The target is the Head Tail Connector Protein.

Target sequence: MSDVVGAVDLETAKKQLRVEYTEDDALITAYIAAATAQCEQICGREIVKRTDSNALCESVDTVPAAVKTWVLLTVTDLYEKRGASESPVATGRRFYDHLLDGYRTF

Starting binder sequence: SREEVEELLRKVERIIERYKGGLSSEARYDHLDKAGLGRGQSDEELEELKREADRRFEEARRRGRRDAARLWRALVMAVDVVRVQNAERREAQ

Predicted starting complex, target first:
Amino acid sequence: MSDVVGAVDLETAKKQLRVEYTEDDALITAYIAAATAQCEQICGREIVKRTDSNALCESVDTVPAAVKTWVLLTVTDLYEKRGASESPVATGRRFYDHLLDGYRTF
Amino acid sequence: SREEVEELLRKVERIIERYKGGLSSEARYDHLDKAGLGRGQSDEELEELKREADRRFEEARRRGRRDAARLWRALVMAVDVVRVQNAERREAQ
């Protein structure tokens, strides 16, 4: 069992979400991990290296802007849906998935 | 131009009024694309769009207009997507 290393840090995500309080820090951290894991599945590689010799980056600091933007958009989608009032997420390609095209292994 | 920025902002306002029952996240970005976002805006125009969208997001949030706030936030973020895409295209040349 391996833990995903988040592609953005918590403070960056909180700025994007306009969340200034700390009560949701654990939730937002979980969304960062979920969004990063989805990103890794789409790209077919680890984003921030844990064990994958083909990982995109050695550290969060070097994650490309396109990947960070994708992850932040996905975290925002998750955060907005936390109230359970959204339509089901459609499977398939999202508008911003193109940001990852240059980072896929396939 | 400022006129093109204002036209796009008016299109977003019309989307808000037409779809008051709310749009999925994917549909919001689709509507923004159809409104013309990502079609030749300069960096200056993109900055102005983001500033105006951010201001309107805050106003909608203060007034409890959840669906409007979500579309304005989508525009704020979509500008970032367009800027990243533009930067990548410049590097590829």

All structures and outcomes here are computed predictions, and none has been tested by experiment.

The first variant put glutamine in place of the binder's Arg70 and leucine in place of Val81, both on helix 4. Arg70 had rested against the target's Glu80 and hydrogen-bonded to its backbone, while Val81 touched the target's Leu99. The modelled interface deteriorated sharply. No reliable binding arrangement emerged, leaving the cause unclear.

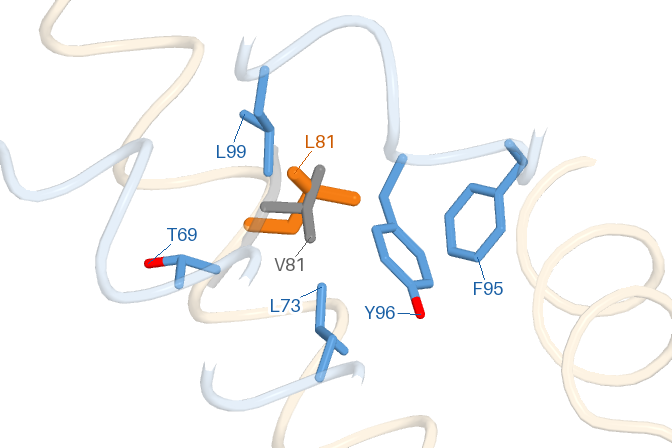
Leucine in place of Val81 near the target's Phe95 and Leu99, with the old side chain gray, the new one orange and target residues blue. Dashes in these pictures mark polar contacts in a single prediction; the discussion ignores those that don't recur across predictions.

Glutamine in place of Arg70 was tried again, now with asparagine in place of Arg73, which had formed a salt bridge with the target's Glu80. The modelled interface improved, and this variant became the parent, the design on which further substitutions were made. Gln70 hydrogen-bonded to Glu80 and Asn73 to the target's Arg18, while the binder's Ala78 and Val81 gained contacts with Phe95 and Tyr96, respectively. A short, neutral side chain may sit more comfortably beside Arg18 than another positive charge.

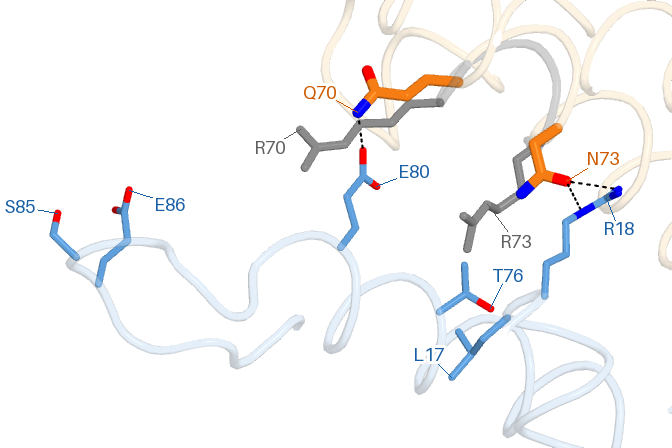
Asparagine in place of Arg73 and glutamine in place of Arg70, with the target's Arg18 and Glu80.

Next came isoleucine in place of Glu58, a helix 3 residue paired with the target's Arg18, and lysine in place of Gln70, which hydrogen-bonded to Glu80. The modelled interface improved, and both were carried forward. Lys70 lay against Glu80 and formed a salt bridge, Ile58 made no lasting target contact, and the binder's Val84 lost Leu99. The new charge pair may have outweighed these losses.

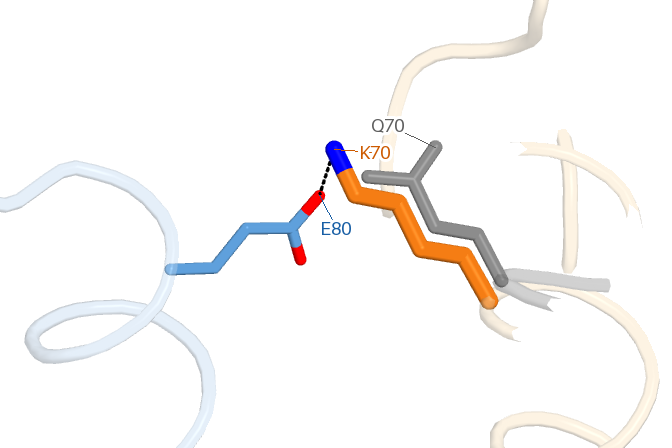
Lysine in place of Gln70, beside the target's Glu80.

On helix 4, alanine in place of Asn73 was combined with leucine in place of Glu88. The old residues had hydrogen-bonded to the target's Arg18 and Tyr103, respectively. A large deterioration followed, and the model could not place the binder with confidence. Neither new side chain can hydrogen-bond, which may be why.

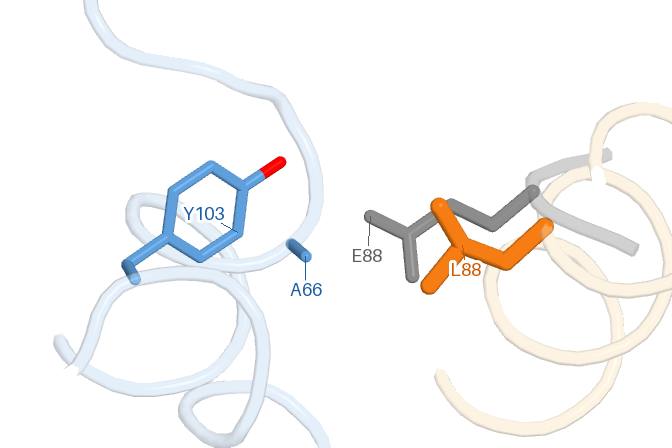
Leucine in place of Glu88, with the target's Ala66 and Tyr103.

Another variant had asparagine in place of both Ser25 and Val81. Ser25, on helix 2, had hydrogen-bonded to the target's Asp77, and Val81 had nestled against Phe95 and Leu99. The modelled interface deteriorated badly, with no dependable pose. A polar amide probably suits that greasy patch poorly, though the bulkier residue at position 25 could also have mattered.

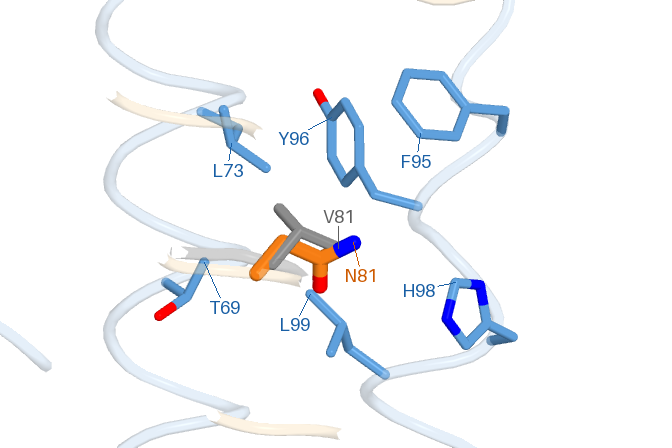
Asparagine in place of Val81, near the target's Phe95 and Leu99.

Tryptophan in place of Tyr29, which touched the target's Phe95, came with tyrosine in place of Asp54, a salt-bridge partner of Arg18. Here the modelled interface deteriorated greatly. The binder's position was uncertain, so crowding by the larger rings and loss of the negative charge are only possible explanations.

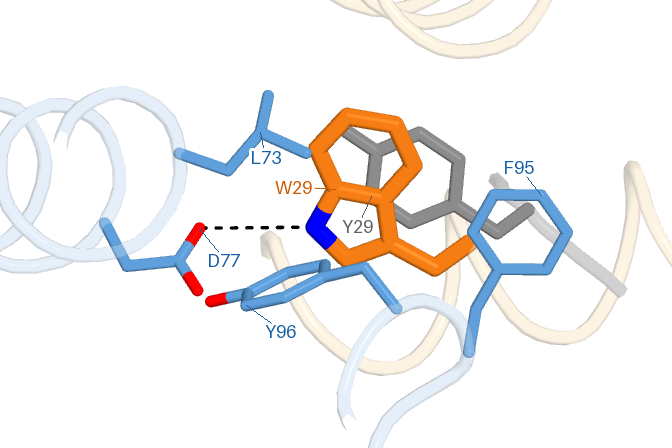
Tryptophan in place of Tyr29, with the target's Leu73, Asp77, Phe95 and Tyr96.

Arg28 on helix 2 formed a salt bridge with the target's Glu80, and Phe57 on helix 3 leaned against Arg18. With isoleucine in place of Arg28 and aspartate in place of Phe57, the modelled interface deteriorated steeply and no convincing complex formed. Aspartate could in principle pair with arginine, but it lacks the flat face that a ring offers, and isoleucine cannot pair with Glu80.

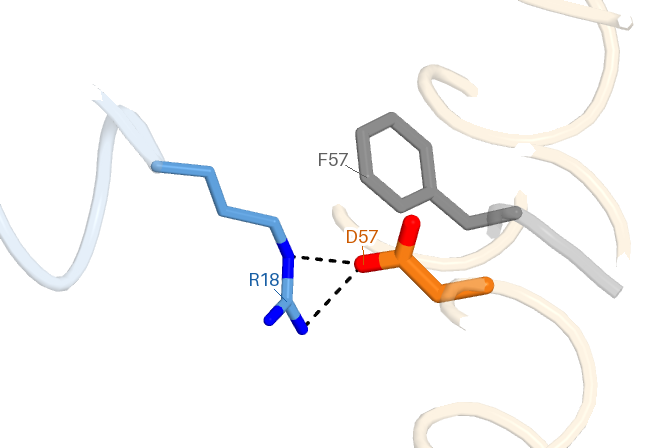
Aspartate in place of Phe57, beside the target's Arg18.

Lysine in place of Arg28, the partner of the target's Glu80, was then joined by arginine in place of Ala78, which touched Phe95. The result was a severe deterioration, again without a trustworthy pose. Lysine preserves the charge, so the likelier culprit was the long, charged arginine in a spot that alanine had filled.

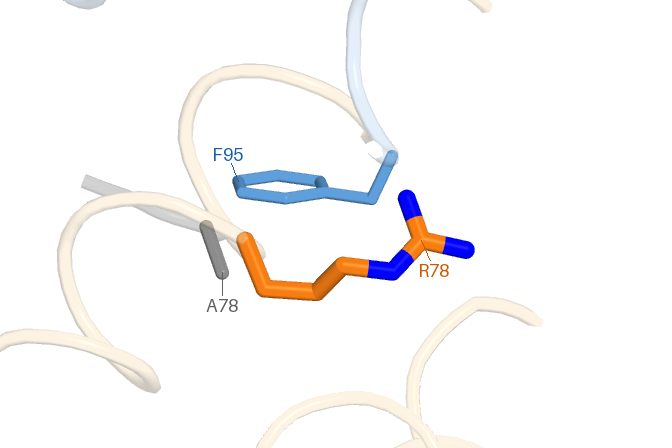
Arginine in place of Ala78, next to the target's Phe95.

Lysine in place of Arg28 returned alongside arginine in place of Met77. Arg28 had paired with the target's Glu80, while Met77, on helix 4, lay against Gln16, Leu73 and Thr76. The modelled interface deteriorated heavily, although the binder still docked. Lys28 kept the salt bridge. Arg77 touched Leu73 and Thr76, hydrogen-bonded to the backbone of Gln16 and also paired with Glu80, while the binder's Lys70 lost its own bridge. Positive charges may have been competing for Glu80, with one now sitting on a largely nonpolar surface.

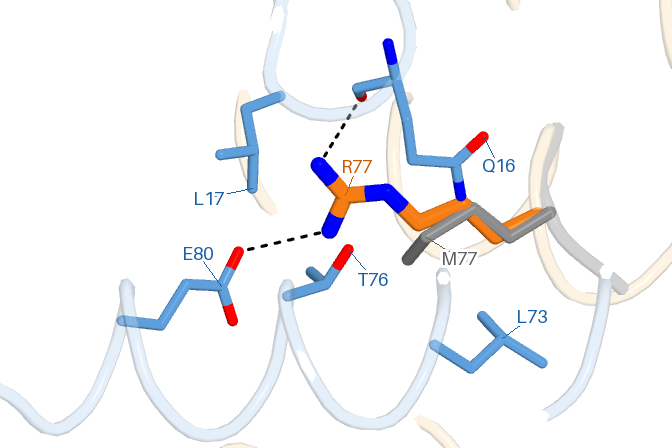
Arginine in place of Met77, among the target's Gln16, Leu73, Thr76 and Glu80.

Glutamate in place of Asp54 and isoleucine in place of Phe57 both concerned the target's Arg18, which the aspartate held by charge and the phenylalanine by close contact. The modelled interface deteriorated markedly, and the binder found no settled position. Since glutamate keeps the charge, losing the ring seemed the more probable cause.

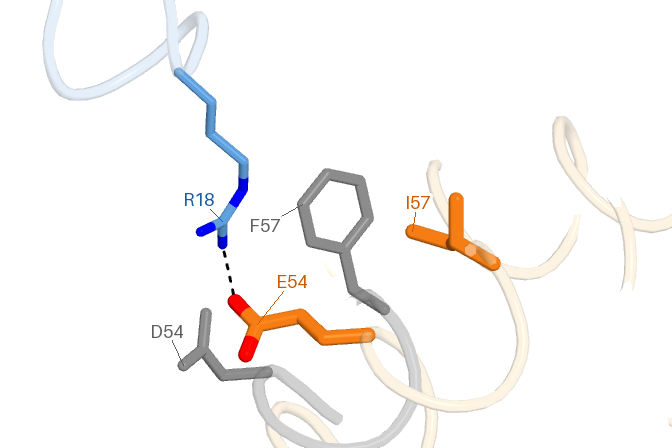
Glutamate in place of Asp54 and isoleucine in place of Phe57, around the target's Arg18.

The following variant carried isoleucine in place of Tyr29, which contacted the target's Phe95, and glutamine in place of Asn73, which hydrogen-bonded to Arg18. It brought a large deterioration, with no credible docking. The longer amide may have been misplaced, or the branched isoleucine may have been a poor stand-in for a ring.

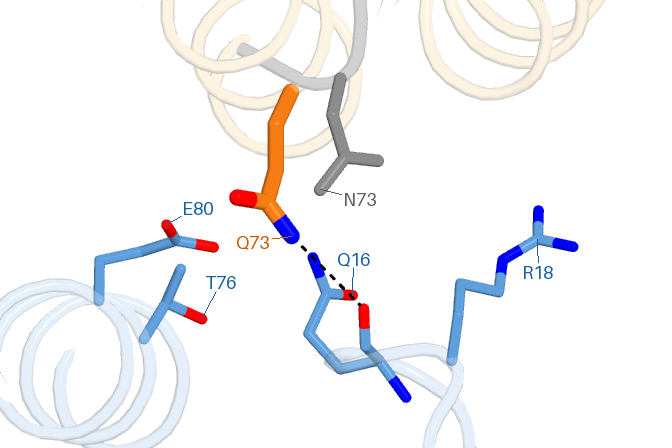
Glutamine in place of Asn73, with the target's Gln16, Arg18, Thr76 and Glu80.

Leucine in place of Phe57, the neighbour of the target's Arg18, was paired with alanine in place of Met77, which covered Gln16, Leu73 and Thr76. The modelled interface deteriorated drastically, and the pose could not be trusted. Both substitutions shrank a side chain, plausibly leaving gaps between the proteins.

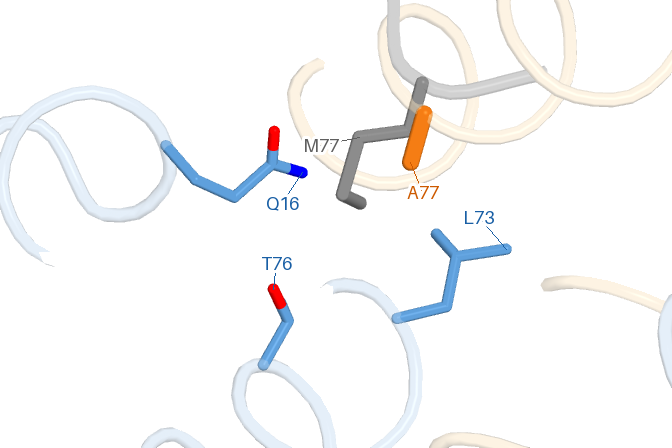
Alanine in place of Met77, with the target's Gln16, Leu73 and Thr76.

Phenylalanine in place of Glu26, a helix 2 residue that only grazed the target's Lys81, came with glutamate in place of Asp54, which paired with Arg18. The modelled interface improved, making this the new parent. The binder shifted, and Phe26 settled against the target's Trp70, Leu73, Thr74 and Tyr96, while Glu54 kept the salt bridge. The binder's Ser25 gained contacts with Leu73 and Thr76, including a hydrogen bond to the Leu73 backbone. Meanwhile, Lys70 lost its salt bridge, Met77 lost Thr76 and Ala78 lost Phe95. Burying a ring in this hydrophobic patch probably drove the gain, though it was not tested alone.

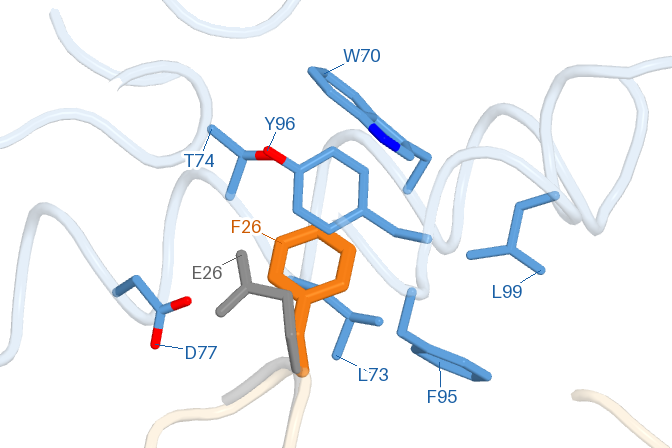
Phenylalanine in place of Glu26 near the target's Trp70, Leu73, Thr74 and Tyr96, with the old binder laid onto the new pose.

Asparagine in place of Asp30, which had no consistent target contact, accompanied leucine in place of Val81, now only brushing the target's Thr69. This time the modelled interface deteriorated. Asn30 touched Phe95 and Tyr96, both it and the binder's Tyr29 made backbone hydrogen bonds to Tyr96, and Leu81 reached Ala65 and Thr69. These added contacts do not explain the decline, although Leu81 had also featured in an earlier setback.

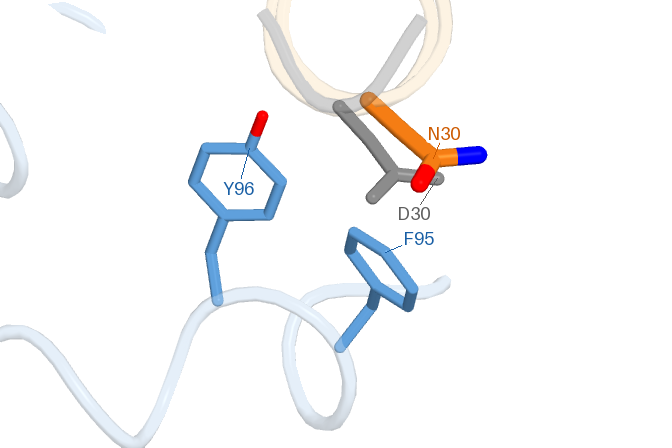
Asparagine in place of Asp30, beside the target's Phe95 and Tyr96.

Tyrosine in place of Arg28 was combined with proline in place of Asn73. Arg28 still paired with the target's Glu80, and Asn73 now lay against Arg18, hydrogen-bonding to it and to the backbone of Gln16. The modelled interface deteriorated sharply, leaving the binder's placement in doubt. Proline may have distorted helix 4 as well as removing those bonds, and tyrosine lacks the charge for Glu80.

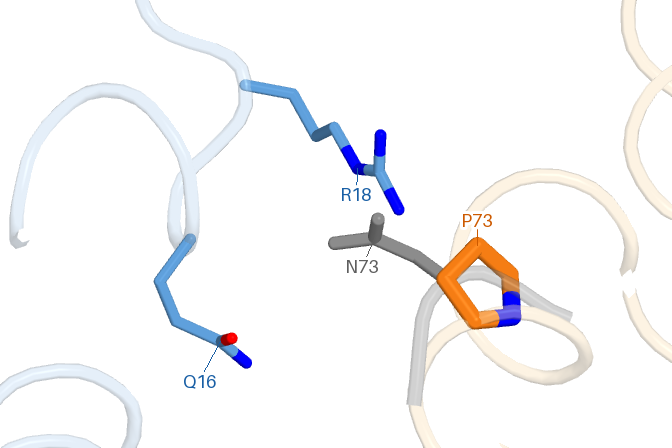
Proline in place of Asn73, with the target's Gln16 and Arg18.

Histidine went in place of both Tyr29, which rested on the target's Thr69 and Leu73, and Glu88, which hydrogen-bonded to the backbone of Ala65. The modelled interface deteriorated. His29 kept Leu73 and exchanged Thr69 for Phe95, His88 made no stable contact, and the binder's Met77 gained Leu72. The lost hydrogen bond or the smaller, more polar ring at position 29 could account for the decline.

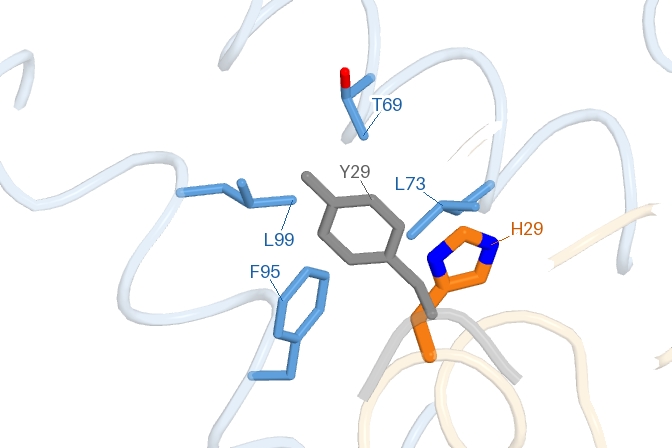
Histidine in place of Tyr29, with the target's Thr69, Leu73, Phe95 and Leu99.

The best design was therefore the parent carrying Phe26, Glu54, Ile58, Lys70 and Asn73. Its modelled interface was confidently predicted and greatly improved over the start.

Final binder sequence: SREEVEELLRKVERIIERYKGGLSSFARYDHLDKAGLGRGQSDEELEELKREAERRFIEARRRGRRDAAKLWNALVMAVDVVRVQNAERREAQ

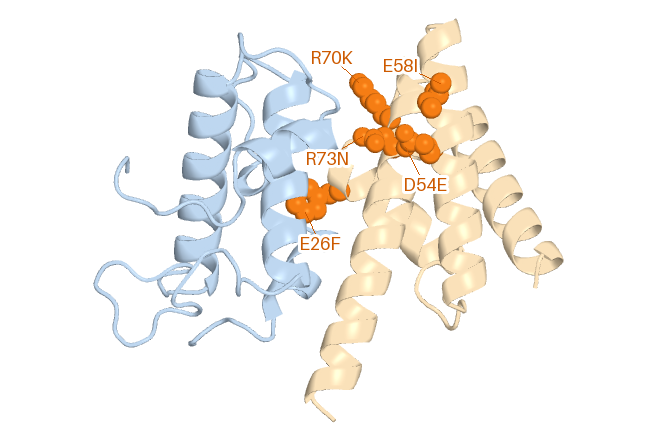
The final complex, with the target pale blue, the binder pale orange and side chains that differ from the start as orange spheres.

For this target, the predictions favor nonpolar cover around its Leu73: an aromatic ring at binder position 26 reaching Trp70 and Tyr96, tyrosine at 29 and methionine at 77. The target's Arg18 appears best served by an acid at 54, phenylalanine at 57 and a short amide at 73, while the acid at 58 was dispensable. Its Glu80 takes a salt bridge from arginine at 28, with lysine at 70 alongside. Serine at 25 hydrogen-bonds to the target's Asp77, and valine at 84 and glutamate at 88 hold the edge at Ala65.

The predictions disfavor arginine at binder positions 77 or 78, leucine or asparagine at 81, proline within helix 4, and loss of the ring at 57. Because substitutions came in pairs, each of these preferences remains an inference.